# Varying a minibinder against RNA polymerase subunit Rpo11

The target was the archaeal DNA-directed RNA polymerase subunit Rpo11.

Target sequence: MNAQVISSEAKEINLSITETDIGILYLIQHELLKESNIDFAGVIVKHPLTNECWMRINSSSKPLGEIKKATDSAIKMADEFKQLFNSKLKVN

Starting binder sequence: NMKYPKMLRSIFIDMLDKSVAESKAAGGSKDDLKKAFKKHYKKAKKEYKKLIKKMKKNGESEADIKDIIILYSVAKIAAKSALDDYLANN

Structure prediction before any mutation:
Amino acid sequence: MNAQVISSEAKEINLSITETDIGILYLIQHELLKESNIDFAGVIVKHPLTNECWMRINSSSKPLGEIKKATDSAIKMADEFKQLFNSKLKVN
Amino acid sequence: NMKYPKMLRSIFIDMLDKSVAESKAAGGSKDDLKKAFKKHYKKAKKEYKKLIKKMKKNGESEADIKDIIILYSVAKIAAKSALDDYLANN
Repeated sequence: MNAQVISSEAKEINLSITETDIGILYLIQHELLKESNIDFAGVIVKHPLTNECWMRINSSSKPLGEIKKATDSAIKMADEFKQLFNSKLKVN
Repeated sequence: NMKYPKMLRSIFIDMLDKSVAESKAAGGSKDDLKKAFKKHYKKAKKEYKKLIKKMKKNGESEADIKDIIILYSVAKIAAKSALDDYLANN
């Protein structure tokens, strides 16, 4: 995943994201929207063939801090799945 | 609606079970497991696409479809990471 800041203001950040699955961006969006400080979290597919996506986040606090929180939650979810799959590999 | 998350998990569990079984039948080397995983992951991806197509055809909500897209991406990353760790440690 490569993220580049398109624009950044006190309460708004726009990101261009490449080299990732849309499902991961949806997970980050889902985690962001759990927080009351998030006013908007949107994902736009710019080019399906180039895999470029844009995200816009509006937050009453620092948007980058909210993105980090959401990313950490997404990582925890993936680790829980990995533990399940590890058990299948070791037992067999 | 709980049907679809279970179906997706089953796709990945079946993919891993078949990969291990095929690897053991071929000799059980790291290369055997890599080859079997690659083969069965391609089949799992096709089953996932069929599941999404079925959900759209059945008129499932955008939110339910999005949940399955999320789950697929998480399961994909987790399965590849688990395989990489297993191969590095064994």

All structures and binding effects here were computed rather than measured, and may be mistaken.

## Design 1

The starting binder served as the template, meaning the best design so far. It received three changes: L to F at position 16, K to A at position 66 and A to Q at position 78. In helix 1, L16 had touched target F85. In helix 3, K66 had touched target Y26 and hydrogen-bonded to Q29, while binder A78 lay against target F81, K82 and F85.

This design underperformed in silico. F16 and Q78 reached additional target residues, but A66 made no lasting contact, and binder I69 and I70 also lost target Y26. Loosening around Y26 may have outweighed the gains.

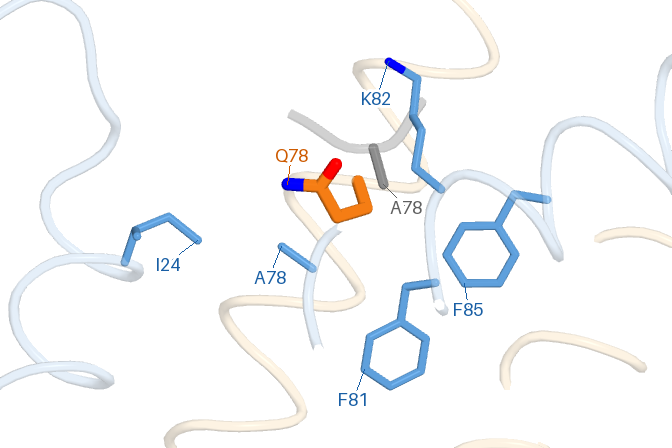
A to Q at position 78, with the old side chain gray, the new one orange, and target residues including F81, K82 and F85 blue. Here and below, any dashes link polar atoms that lie close in one sampled model; some don't hold up in repeat predictions, and the text doesn't count them.

## Design 2

The change was V to A at position 74, in helix 3, where valine had nestled against target M77, A78 and F81. It was predicted to weaken binding. Alanine no longer reached M77, probably leaving this hydrophobic patch underfilled.

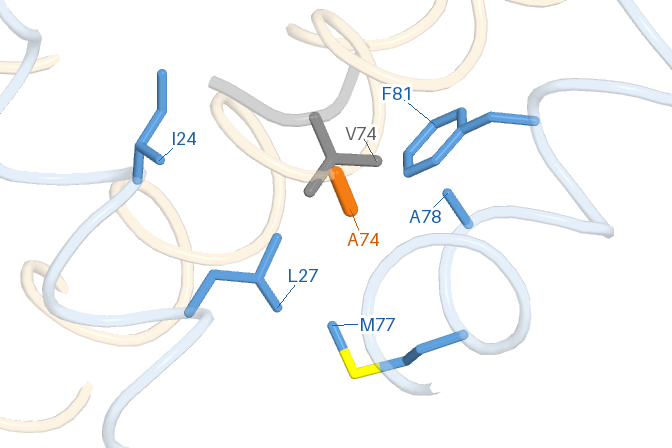
V to A at position 74, beside target M77, A78 and F81.

## Design 3

V to N at position 74 replaced the same valine, facing target M77, A78 and F81. The design underperformed severely in silico, and the binder could not be placed reliably. Burying a polar amide among hydrophobic groups was a plausible cost.

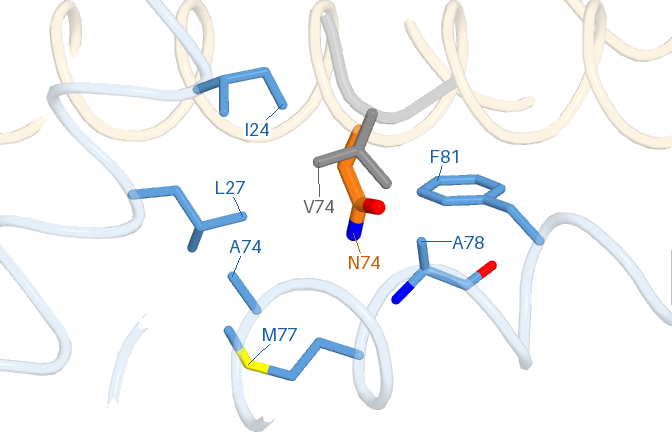
V to N at position 74, with target L27, M77 and F81.

## Design 4

I to G at position 70 removed a helix 3 side chain that had rested on target Y26 and L27. The change was predicted to stabilize the complex, and this design became the template.

Glycine only grazed target G23 and L27. Binder D67 gained packing and a hydrogen bond with target H30, while K66 lost its bond to target Q29. Removing bulk may have let the helix settle more comfortably.

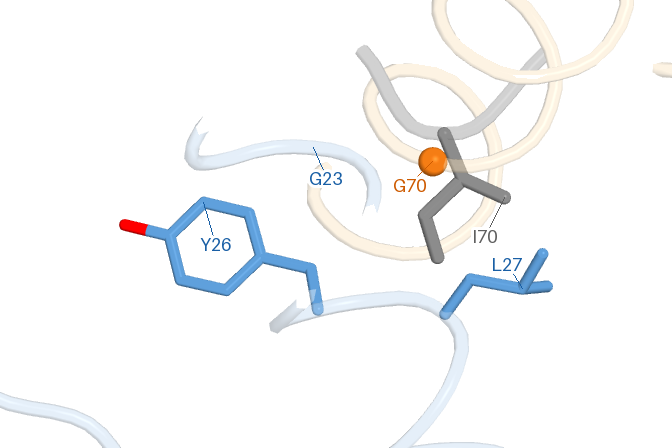
I to G at position 70, near target G23, Y26 and L27.

## Design 5

Next came K to I at position 66, where lysine had leaned on target Y26. Binding was predicted to weaken. Isoleucine still touched Y26, so the contacts offered no explanation, though a long, charged side chain may suit this site better.

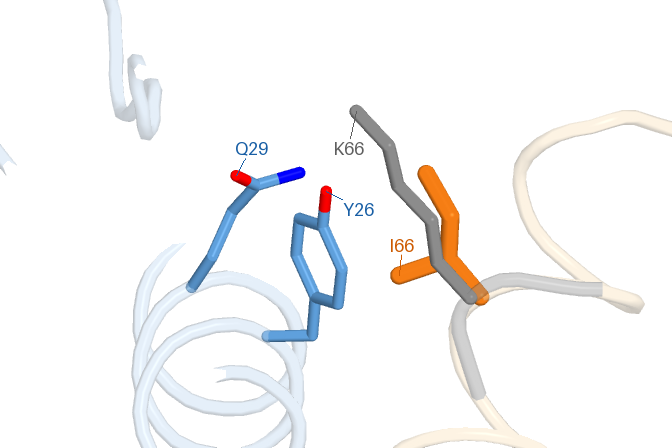
K to I at position 66, with target Y26 and Q29.

## Design 6

Helix 3 received A to I at position 79, A to W at position 82 and Y to F at position 86. Both alanines had touched target F85, and the tyrosine target L89.

Together, the changes were predicted to destabilize the complex. I79 and W82 retained target F85, and W82 also reached L89 and hydrogen-bonded to N86. However, binder F86 had no steady partner, and D17 lost its salt bridge to target K88. The added bulk may have displaced existing contacts.

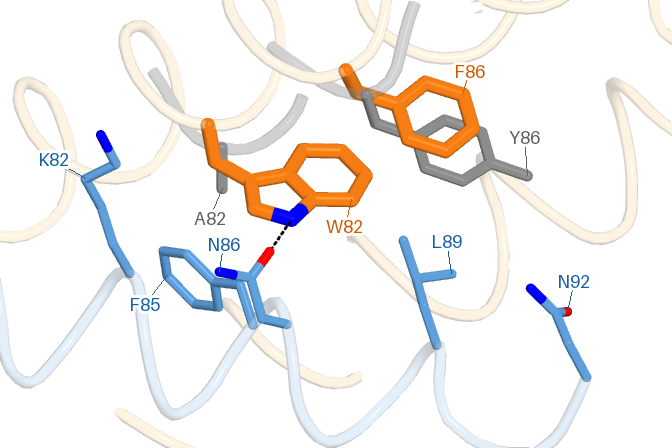
A to W at position 82 and Y to F at position 86, near target F85, N86 and L89.

## Design 7

S to H at position 73 replaced a helix 3 serine that had hydrogen-bonded to target D21 and sat against G23 and I24. This was predicted to weaken binding greatly. Histidine kept only G23, and binder K66 and I69 lost target Y26. The ring was probably too large for so close an approach.

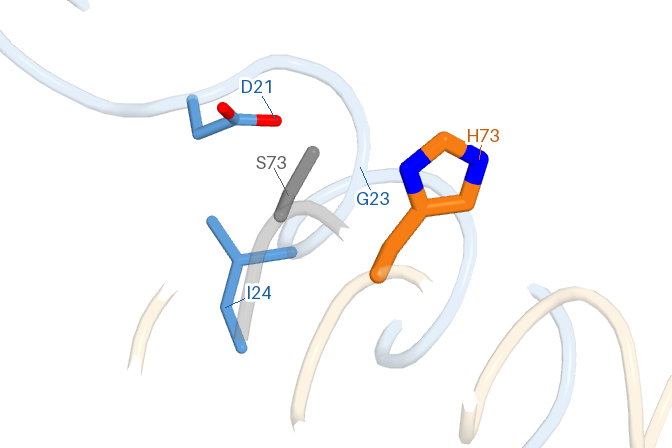
S to H at position 73, facing target D21, G23 and I24.

## Design 8

This design combined K to T at position 66, A to L at position 75 and L to P at position 83, all in helix 3. K66 had touched target Y26, A75 had met target F81 and F85, and L83 had brushed target L89.

It underperformed by a wide margin in silico. T66 and L75 kept those partners, but P83 made no lasting contact, and binder S81 lost target K82. Proline, which lacks the backbone hydrogen a helix needs, may have distorted this stretch, although its effect was not isolated.

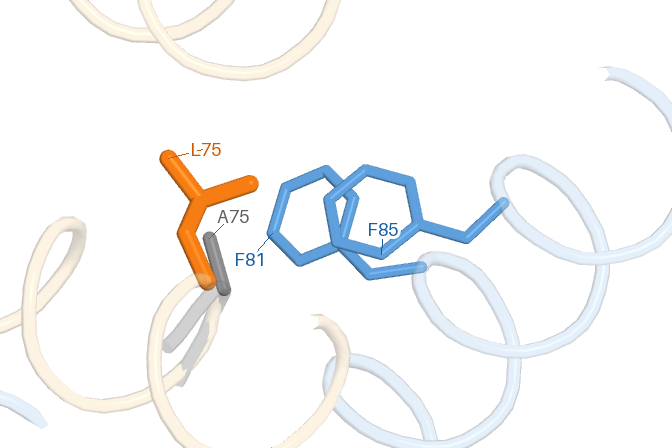
A to L at position 75, beside target F81 and F85.

## Design 9

A to G at position 78 removed a methyl group that had lain against target F81, K82 and F85. Predicted binding was about unchanged. Glycine only skimmed these residues, while binder A82 picked up target K82, perhaps compensating. The template kept alanine.

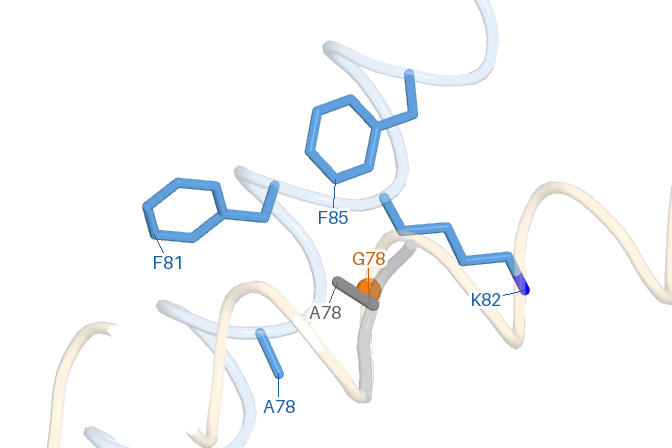
A to G at position 78, with target F81, K82 and F85.

## Design 10

S to A at position 73 replaced the serine that had bonded to target D21 and touched G23 and I24. The design roughly matched the template in silico and was not carried forward. Alanine touched all three without the hydrogen bond, suggesting that small size mattered more than the hydroxyl.

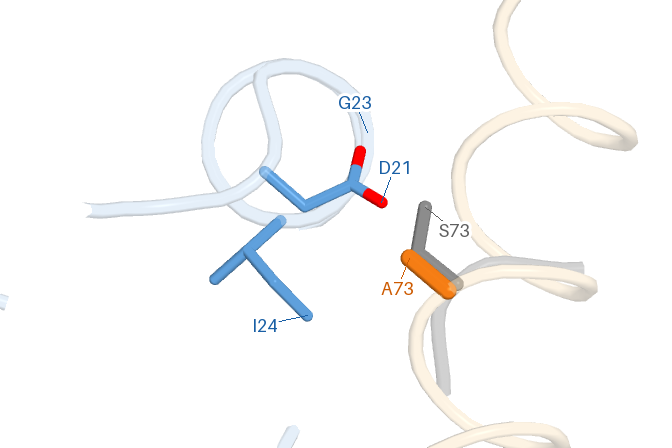
S to A at position 73, facing target D21, G23 and I24.

## Design 11

K to V at position 66 exchanged the lysine lying on target Y26. The change was predicted to destabilize the complex. Valine kept that contact, but binder I69 lost it. Like isoleucine, valine is uncharged and branches near the backbone, and either feature might have been unfavorable here.

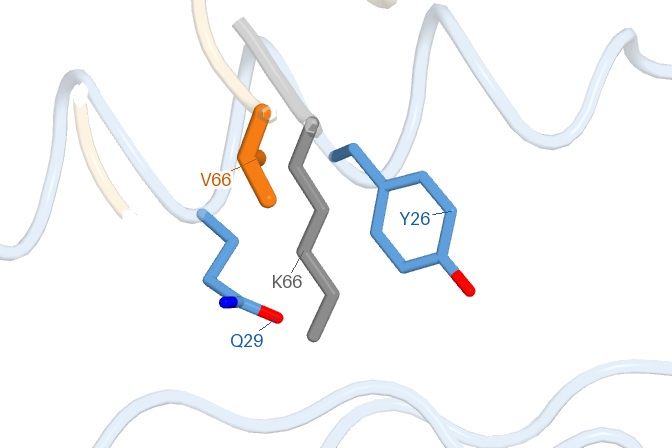
K to V at position 66, with target Y26 and Q29.

## Design 12

The changes were R to L at position 9, K to R at position 66 and L to I at position 83. R9, in helix 1, had touched target L84, K66 had met target Y26, and L83 had grazed target L89.

This combination outperformed the template in silico and replaced it. L9 lay against target L84 and F85, R66 kept target Y26 and hydrogen-bonded to Q29, and I83 settled onto target L89. Better hydrophobic packing and arginine's reach may have outweighed the loss of binder D17's salt bridge to target K88, but no single change could be credited.

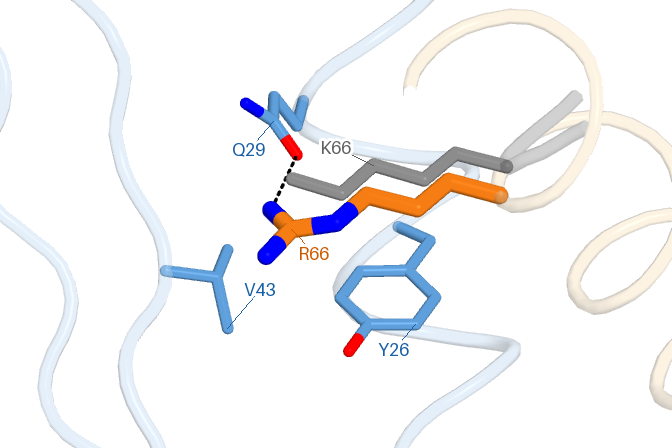
K to R at position 66, near target Y26, Q29 and V43.

## Design 13

Three aromatic residues entered together: L to Y at position 9, A to F at position 78 and A to Y at position 82. L9 had touched target L84 and F85, and binder A78 had met target F81, K82 and F85. A82 had lightly brushed target K82, F85, N86 and L89.

The changes were predicted to destabilize the complex severely. No dependable binding arrangement emerged, so crowding around target F85 was only a possible explanation.

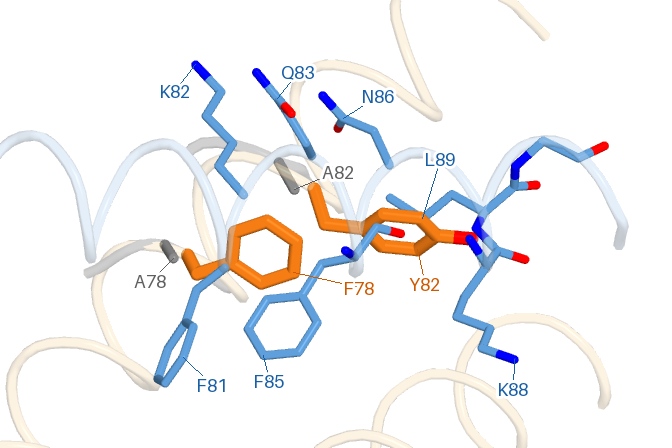
A to F at position 78 and A to Y at position 82, overlaid on the template's pose near target F81, K82, F85 and L89.

## Design 14

V to I at position 74 enlarged a side chain that by now touched target L27, M77, A78 and F81. The design performed about equally in silico, and the template retained valine. Isoleucine kept the same partners, suggesting that the patch tolerated an extra carbon without benefiting from it.

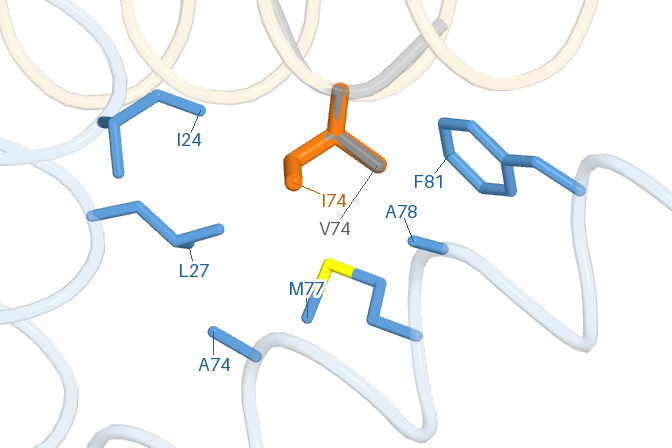
V to I at position 74, among target L27, M77, A78 and F81.

## Design 15

S to N at position 73 put an amide where serine had bonded to target D21 and touched G23 and I24. Binding was predicted to weaken sharply. Asparagine retained only G23, and binder R66 lost target Y26 and Q29. As with histidine, extra size probably shifted the helix.

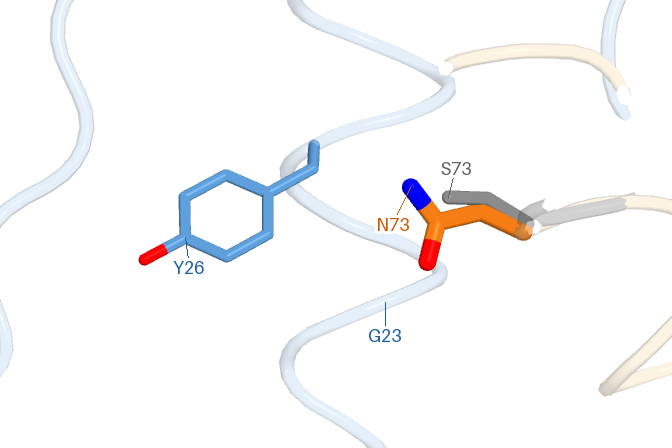
S to N at position 73, with the template overlaid on the new pose near target G23 and Y26.

## Design 16

D to L at position 67 replaced a helix 3 aspartate that had touched and hydrogen-bonded to target H30. The change was predicted to strengthen binding and was kept.

Leucine rested against H30 without the bond, while binder L71 and V74 lost target M77. The contacts alone did not explain the gain, but covering the histidine ring with a nonpolar group may have cost less than stripping water from a carboxylate.

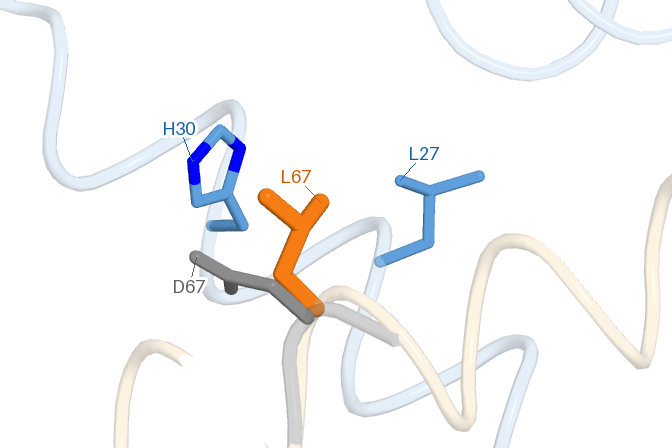
D to L at position 67, beside target L27 and H30.

## What the predictions favor

Design 16 was the best overall and far outperformed the starting binder in silico. It carried R to L at position 9, K to R at position 66, D to L at position 67, I to G at position 70 and L to I at position 83.

Final binder sequence: NMKYPKMLLSIFIDMLDKSVAESKAAGGSKDDLKKAFKKHYKKAKKEYKKLIKKMKKNGESEADIRLIIGLYSVAKIAAKSAIDDYLANN

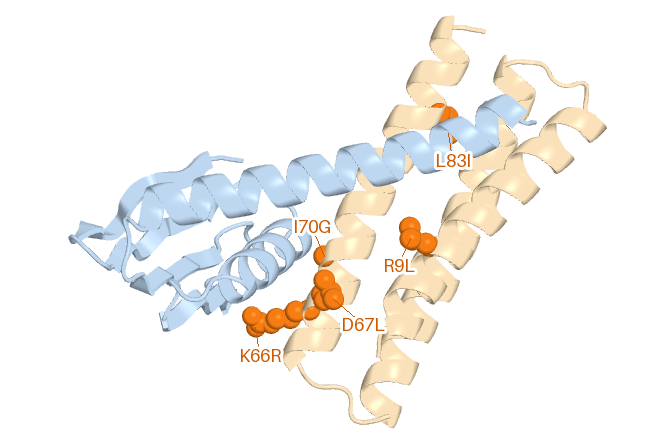
The final complex, with the target pale blue, the binder pale orange and side chains that differ from the start as orange spheres.

The predictions favor a hydrophobic face, formed by helices 1 and 3, over target F81, L84, F85 and L89. Binder L9, F12, I13, L16, L71, A75, A78, A79, I83 and Y86 supply it, along with valine or isoleucine at position 74. Around it, modelled salt bridges join binder K76 to target D21 and binder D85 to target K82.

Along the target stretch from D21 to H30, they favor serine or alanine at binder position 73, glycine over isoleucine at 70, leucine over aspartate at 67, and a long, positively charged residue at 66.

They disfavor histidine or asparagine at 73, alanine or asparagine at 74, and valine or isoleucine at 66. Bulky residues at 78 and 82 and proline at 83 also look best avoided, although that evidence came only from combined changes.